Student: The site has a leucine on a helix, close to a histidine and a glutamate. The target is a bacterial peroxiredoxin, and the binder is a nanobody.

Target: MKLLILVNSDQHLEHVLGIARAAANKKHEVMIFTMDEGVRLLASASFIELAGLANLSMSICKHSAERLEIGLEDLPEEITVGSQLQNALMAHEADRMVVF

Starting nanobody: QVQLVESGGGLVQAGGSLRLSCAASGFTIDDYDVGWYRQAPGKQRELVAAITKDGKPLYADFVEGRFTISRGNAKNTVYLQMNSLSVEDTAVYYCATINLFPNPPGNTYWGQGTQVTVSS

The two are predicted to dock like this:
Amino acid sequence: MKLLILVNSDQHLEHVLGIARAAANKKHEVMIFTMDEGVRLLASASFIELAGLANLSMSICKHSAERLEIGLEDLPEEITVGSQLQNALMAHEADRMVVF
Amino acid sequence: QVQLVESGGGLVQAGGSLRLSCAASGFTIDDYDVGWYRQAPGKQRELVAAITKDGKPLYADFVEGRFTISRGNAKNTVYLQMNSLSVEDTAVYYCATINLFPNPPGNTYWGQGTQVTVSS
């Protein structure tokens, strides 16, 4: 199953962690797309650590980071910088999408 | 033996049009989501347009209705029609298959790129 976790708020970290870990443990393909206020979660070590899971990838909206003045220069290599076009494509390809 | 080849780039005046082609050999391009990317000097590569396996076109906001992505009927080809070109569209344009989820069913294939230069 292809699961898209769209994170557009920084208020639901524990829910994001729980769902992402459970889905990865069940061998689902997981993509986390982080946008809007959700980009502030880059300050959380537990959020960043999700990108290290074997069947999970994470992408950060460049426009959201720029608007919030959050630098991406120290971003781990496994986290990609993406766009709203990439988000739309991921949403099209996903079997399920959840929003936080 | 597997390759994507872009063509149709060149020099065009502002307000003009170009049609880019992305021809696949060694695999069936219709089995993949396909994107057109561009990279201007000193900038990061950015996705311009994508077309899904089932034929849905998607565009970056900066396209503003000026570009059209399409699949060639039975020609193993994807096109990008670019109208109302401006100097800001000057870049090397690449086509590629898109794999966004972590366990892609196949490889990512890239073309070599075709230069688009828009003069004022």

Tutor: That leucine is target L89, with H92 and E93 farther along the helix. Numbering is sequential along each chain and follows no antibody scheme. All structures here are models, and every effect on binding is an estimate that no experiment has tested.

Student: What does D33N/L58M do, in CDR1 and CDR2?

Tutor: Computed binding goes up, and the pair enters the working design. Binder D33 lay against target L89 and E93, putting like charges together, whereas neutral N33 hydrogen-bonds to E93. Binder M58 keeps leucine's contacts with target A88 and L89 and also reaches H92. Relieved repulsion and better packing may both help, although binder K53 loses its salt bridge to target E93.

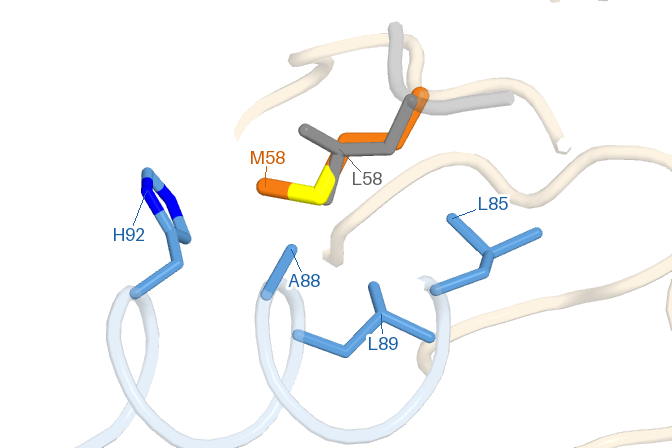
L58M beside target L85, A88, L89 and H92, with the old side chain gray, the new one orange and target residues blue. These views use one predicted model apiece and draw its polar contacts as dashes; only those that persist from model to model count as bonds in the text.

Student: And L100V/F101L, in CDR3?

Tutor: This step is favored by the calculation and is carried forward. Binder V100 keeps target L89 and M90, adds M31 and E93, and forms a backbone hydrogen bond to S57. Binder L101 covers less than phenylalanine did, retaining target K2, M31 and E93, while binder P105 now meets target S57. The smaller side chains perhaps let the loop settle closer.

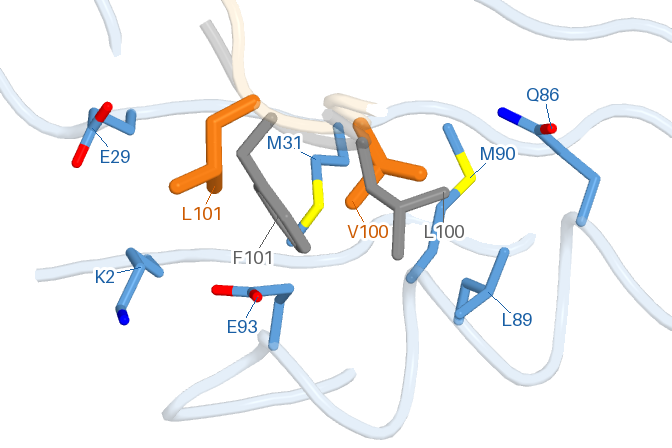
L100V/F101L with target K2, E29, M31, Q86, L89, M90 and E93.

Student: What about L101P/P102R in the same loop?

Tutor: Predicted affinity is far lower. Binder P102 rested against target E29, N55, L56 and S57, and arginine trades that for a hydrogen bond to the backbone of target L53. Binder V100 and P105 also lose their links to target S57. Moving a proline changes where the backbone is constrained, which may reshape the loop.

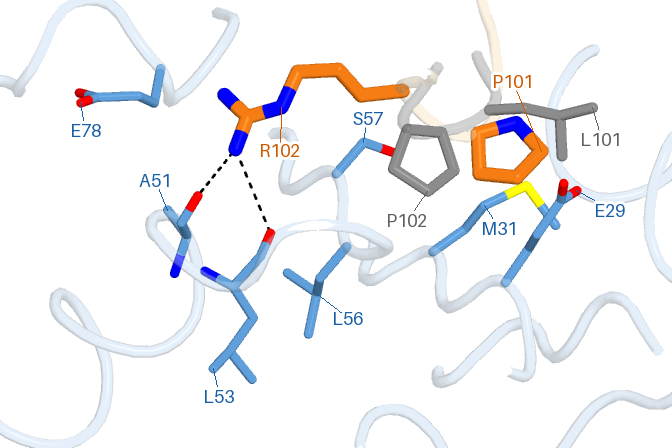
L101P/P102R with target E29, M31, L53, L56 and S57.

Student: How does T52L/K56L fare in CDR2?

Tutor: It is disfavored by the calculation. Both original binder residues lean on target H92. Leucine maintains that contact at position 52 but only grazes the histidine from position 56. Extra hydrophobicity apparently offers little around this partly polar ring.

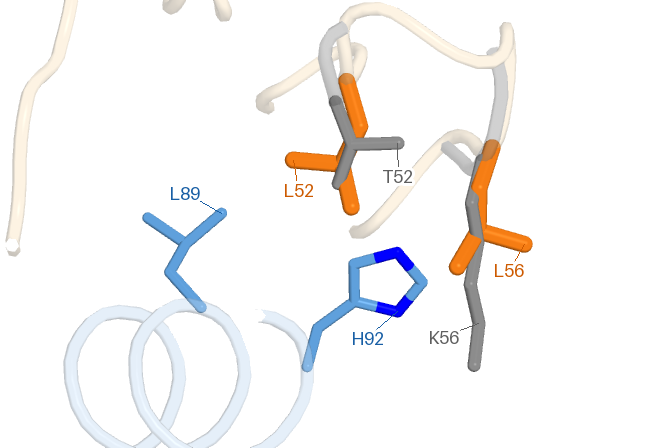
T52L/K56L with target L89 and H92.

Student: What happens with Y59M/P102N, spanning CDR2 and CDR3?

Tutor: Computed binding goes down. Binder position 59 hardly reaches target L85 with either side chain. Binder N102, however, gives up proline's broad contact and only brushes target S57, which binder P105 also leaves. The lost proline is the likelier cause, though the pair does not isolate it.

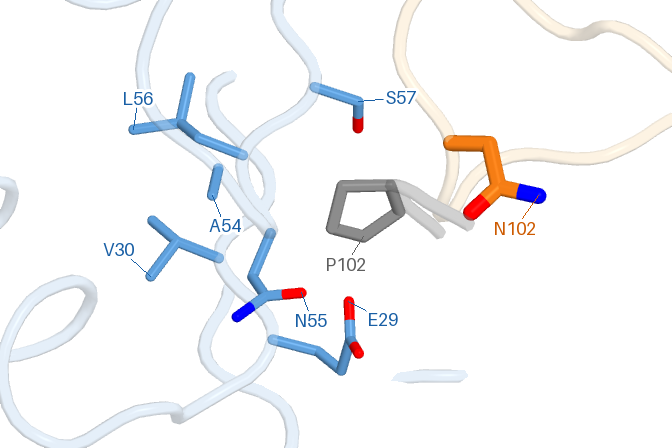
P102N with target E29, N55, L56 and S57.

Student: And D30S/A50I, in CDR1 and CDR2?

Tutor: The pair is expected to enhance affinity, and both mutations join the working design. Binder A50 touched target L89, and the larger isoleucine spans L85 as well, a natural match of aliphatic surfaces. Binder N33 gains contact with target L89, though binder M58 loses target L85 and binder L101 loses target E93. Position 30 has no stable contact either way, but removing its charge could still matter.

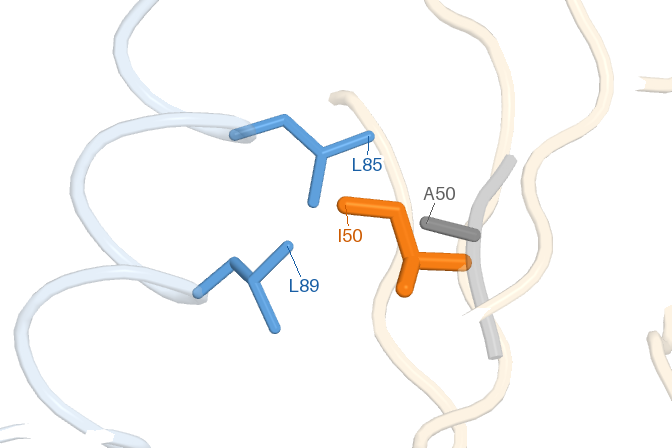
A50I with target L85 and L89.

Student: What comes of N33T/P102R?

Tutor: It is predicted to be severely damaging. Binder T33 still touches target L89 but lacks the hydrogen bond to E93. Binder R102 merely skims target A54 and S57, and neighboring binder N103 loses its hydrogen bond to target E29. Either loop could account for the drop.

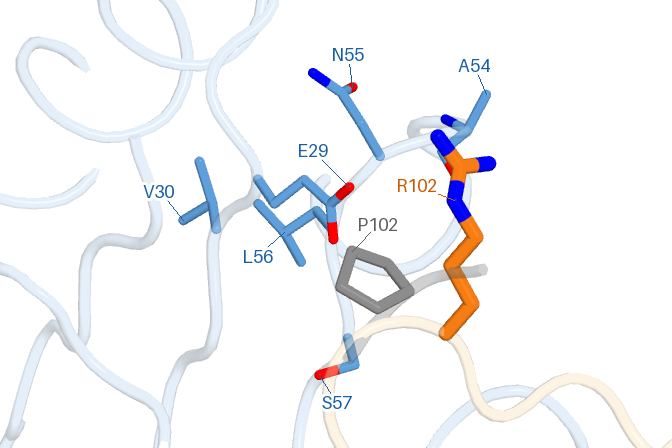
P102R with target E29, A54, N55, L56 and S57.

Student: How about K53R/K56V, in CDR2?

Tutor: Predicted affinity is about the same, so the working design stays as it is. Binder K53 scarcely reached target E93, while arginine forms a salt bridge there but also approaches the positive target K2, so the effects may cancel. Binder V56 preserves the contact with target H92, suggesting that lysine is not essential for it.

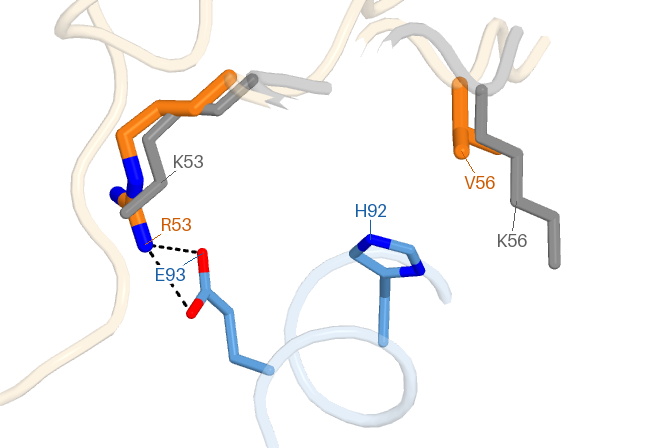
K53R/K56V with target H92 and E93.

Student: And their neighbors, D54R/G55D?

Tutor: Computed binding falls sharply. Binder D54 hydrogen-bonded to target H92, and arginine leaves only a glancing contact. Binder position 55 makes no lasting contact before or after, but glycine permits backbone angles that aspartate adopts less easily, so strain in the turn might contribute.

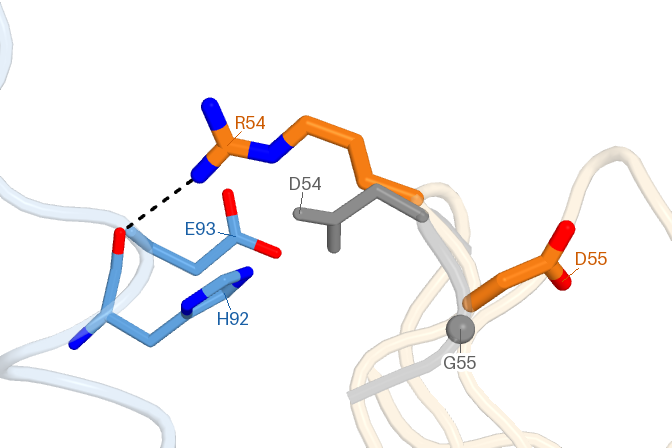
D54R/G55D with target H92 and E93.

Student: What does Y59I/P102H give?

Tutor: The calculation strongly disfavors it. Binder position 59 remains at the fringe of target L85. Binder H102 stays near target E29, N55, L56 and S57 but touches them only lightly. A flat imidazole seems a poor substitute for proline's compact ring.

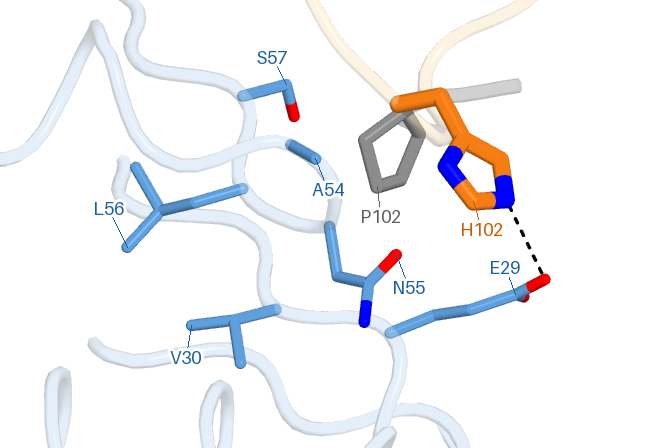
P102H with target E29, A54, N55, L56 and S57.

Student: And T52V/P105I, in CDR2 and CDR3?

Tutor: This step is expected to reduce affinity. Binder V52 meets target H92 as threonine did, but binder K56 loses that contact. Binder I105 gives up proline's hold on target S57, and binder N103 switches its hydrogen bond from target E29 to N55. With changes in both loops, neither mutation can be singled out.

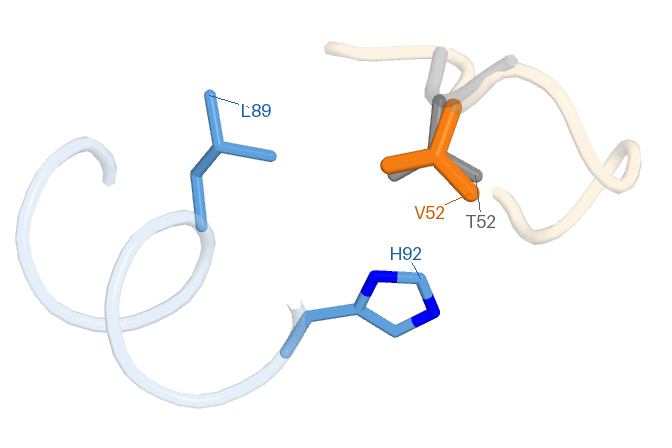
T52V with target L89 and H92.

Student: What is the effect of K56R/L101N?

Tutor: Predicted affinity is much lower. Binder R56 still lies against target H92. Binder N101 keeps target K2 and gains a hydrogen bond to E93 but leaves M31, and the bond between binder N103 and target E29 disappears. A new polar bond may not repay the loss of nonpolar contact with methionine.

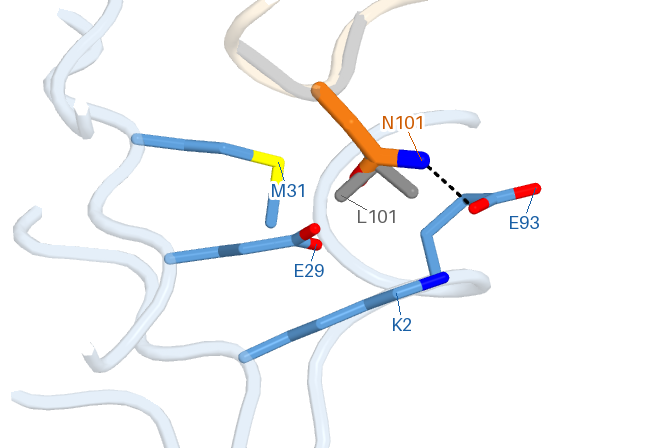
L101N with target K2, E29, M31 and E93.

Student: What about L101I/P102L?

Tutor: Computed binding drops steeply. Binder I101 exchanges target M31 for E29, and binder L102 retains only a faint touch on target S57. Binder N103 leaves target E29 to hydrogen-bond with the backbone of target A51, L53 and L56. Both replacements are hydrophobic, so shape probably matters here too.

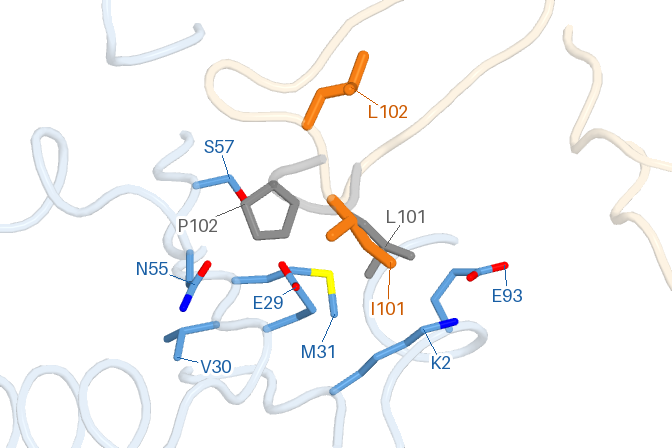
L101I/P102L with target K2, E29, M31, N55 and S57.

Student: How does N33Y/P102F turn out?

Tutor: It is predicted to be highly damaging. The model cannot place this variant reliably, so no new contacts can explain the result. Bulky rings might fit poorly where binder N33 bonded to target E93 and binder P102 nestled against target N55 and L56, but that is conjecture.

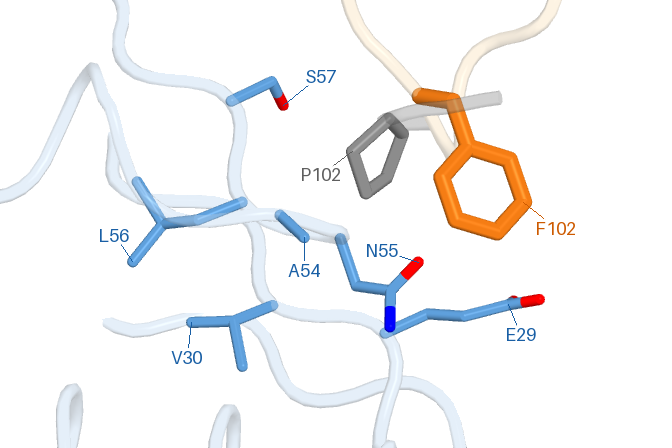
P102F with target E29, N55, L56 and S57.

Student: And N33W/T52N?

Tutor: This pair is heavily disfavored by the calculation. Binder N33 and T52 had engaged target L89, E93 and H92, but the variant's position is too uncertain to say what replaces those contacts. Crowding by tryptophan is only one possibility.

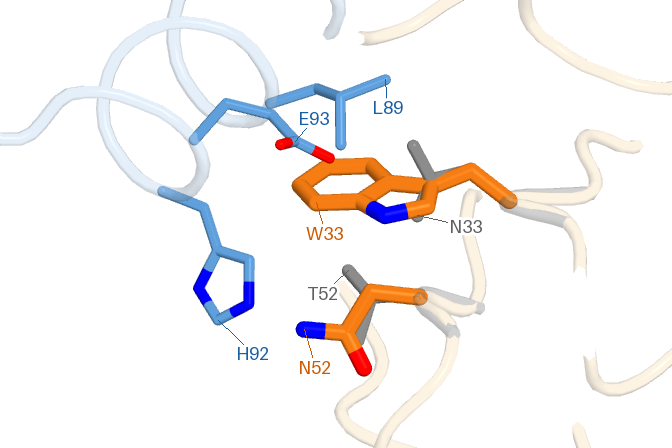
N33W/T52N laid onto the working design's pose, with target L89, H92 and E93.

Student: What does L101F/N103S do, in CDR3?

Tutor: It is expected to reduce affinity greatly. Binder F101 spreads beyond target K2 and M31 to residues including V30, M90 and A94. Meanwhile binder V100 loses target M31 and its backbone bond to S57, and binder S103 scarcely reaches target E29, where asparagine made a hydrogen bond. The large ring may gain contact at its neighbors' expense, though the shorter serine could share the blame.

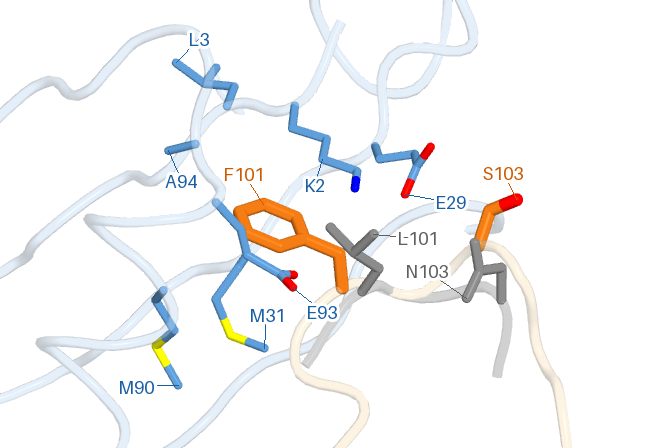
L101F/N103S with target K2, L3, E29, M31, M90, E93 and A94.

Student: Which design comes out best overall?

Tutor: The one carrying D30S/D33N/A50I/L58M/L100V/F101L, whose predicted affinity is far higher than the starting nanobody's and whose interface is modeled with confidence.

Its sequence: QVQLVESGGGLVQAGGSLRLSCAASGFTISDYNVGWYRQAPGKQRELVAIITKDGKPMYADFVEGRFTISRGNAKNTVYLQMNSLSVEDTAVYYCATINVLPNPPGNTYWGQGTQVTVSS

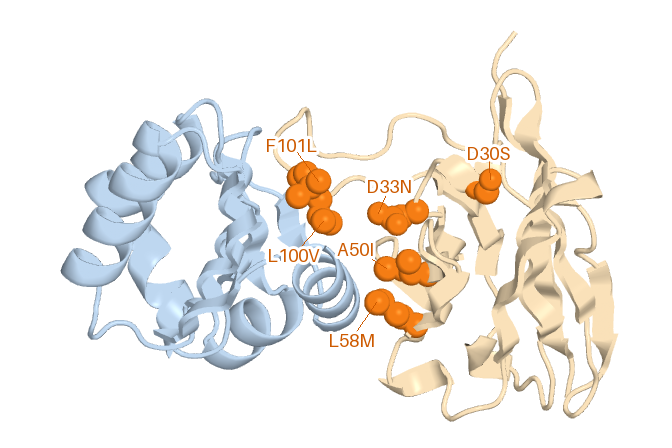
The whole final complex, with the target pale blue, the binder pale orange and side chains that differ from the start as orange spheres.

Student: So what does this target want from a binder?

Tutor: Since the mutations came in pairs, individual preferences are inferences. The predictions favor nonpolar cover over target L85 and L89, supplied by binder L47, I50, M58, I98 and V100. Around it they favor well-placed hydrogen bonds: binder N33 to target E93, binder D54 to target H92 and binder N103 to target E29. Binder T52 and K56 also flank that histidine, with some latitude at position 56.

In CDR3, they favor modest aliphatic side chains, V100 and L101, against target M31, and prolines at 102 and 105 beside target S57. Every step that replaces binder P102 lowers computed binding. The predictions also argue against an acid or a bulky ring at binder position 33, an aromatic or polar residue at 101, and changes to the D54 and G55 turn.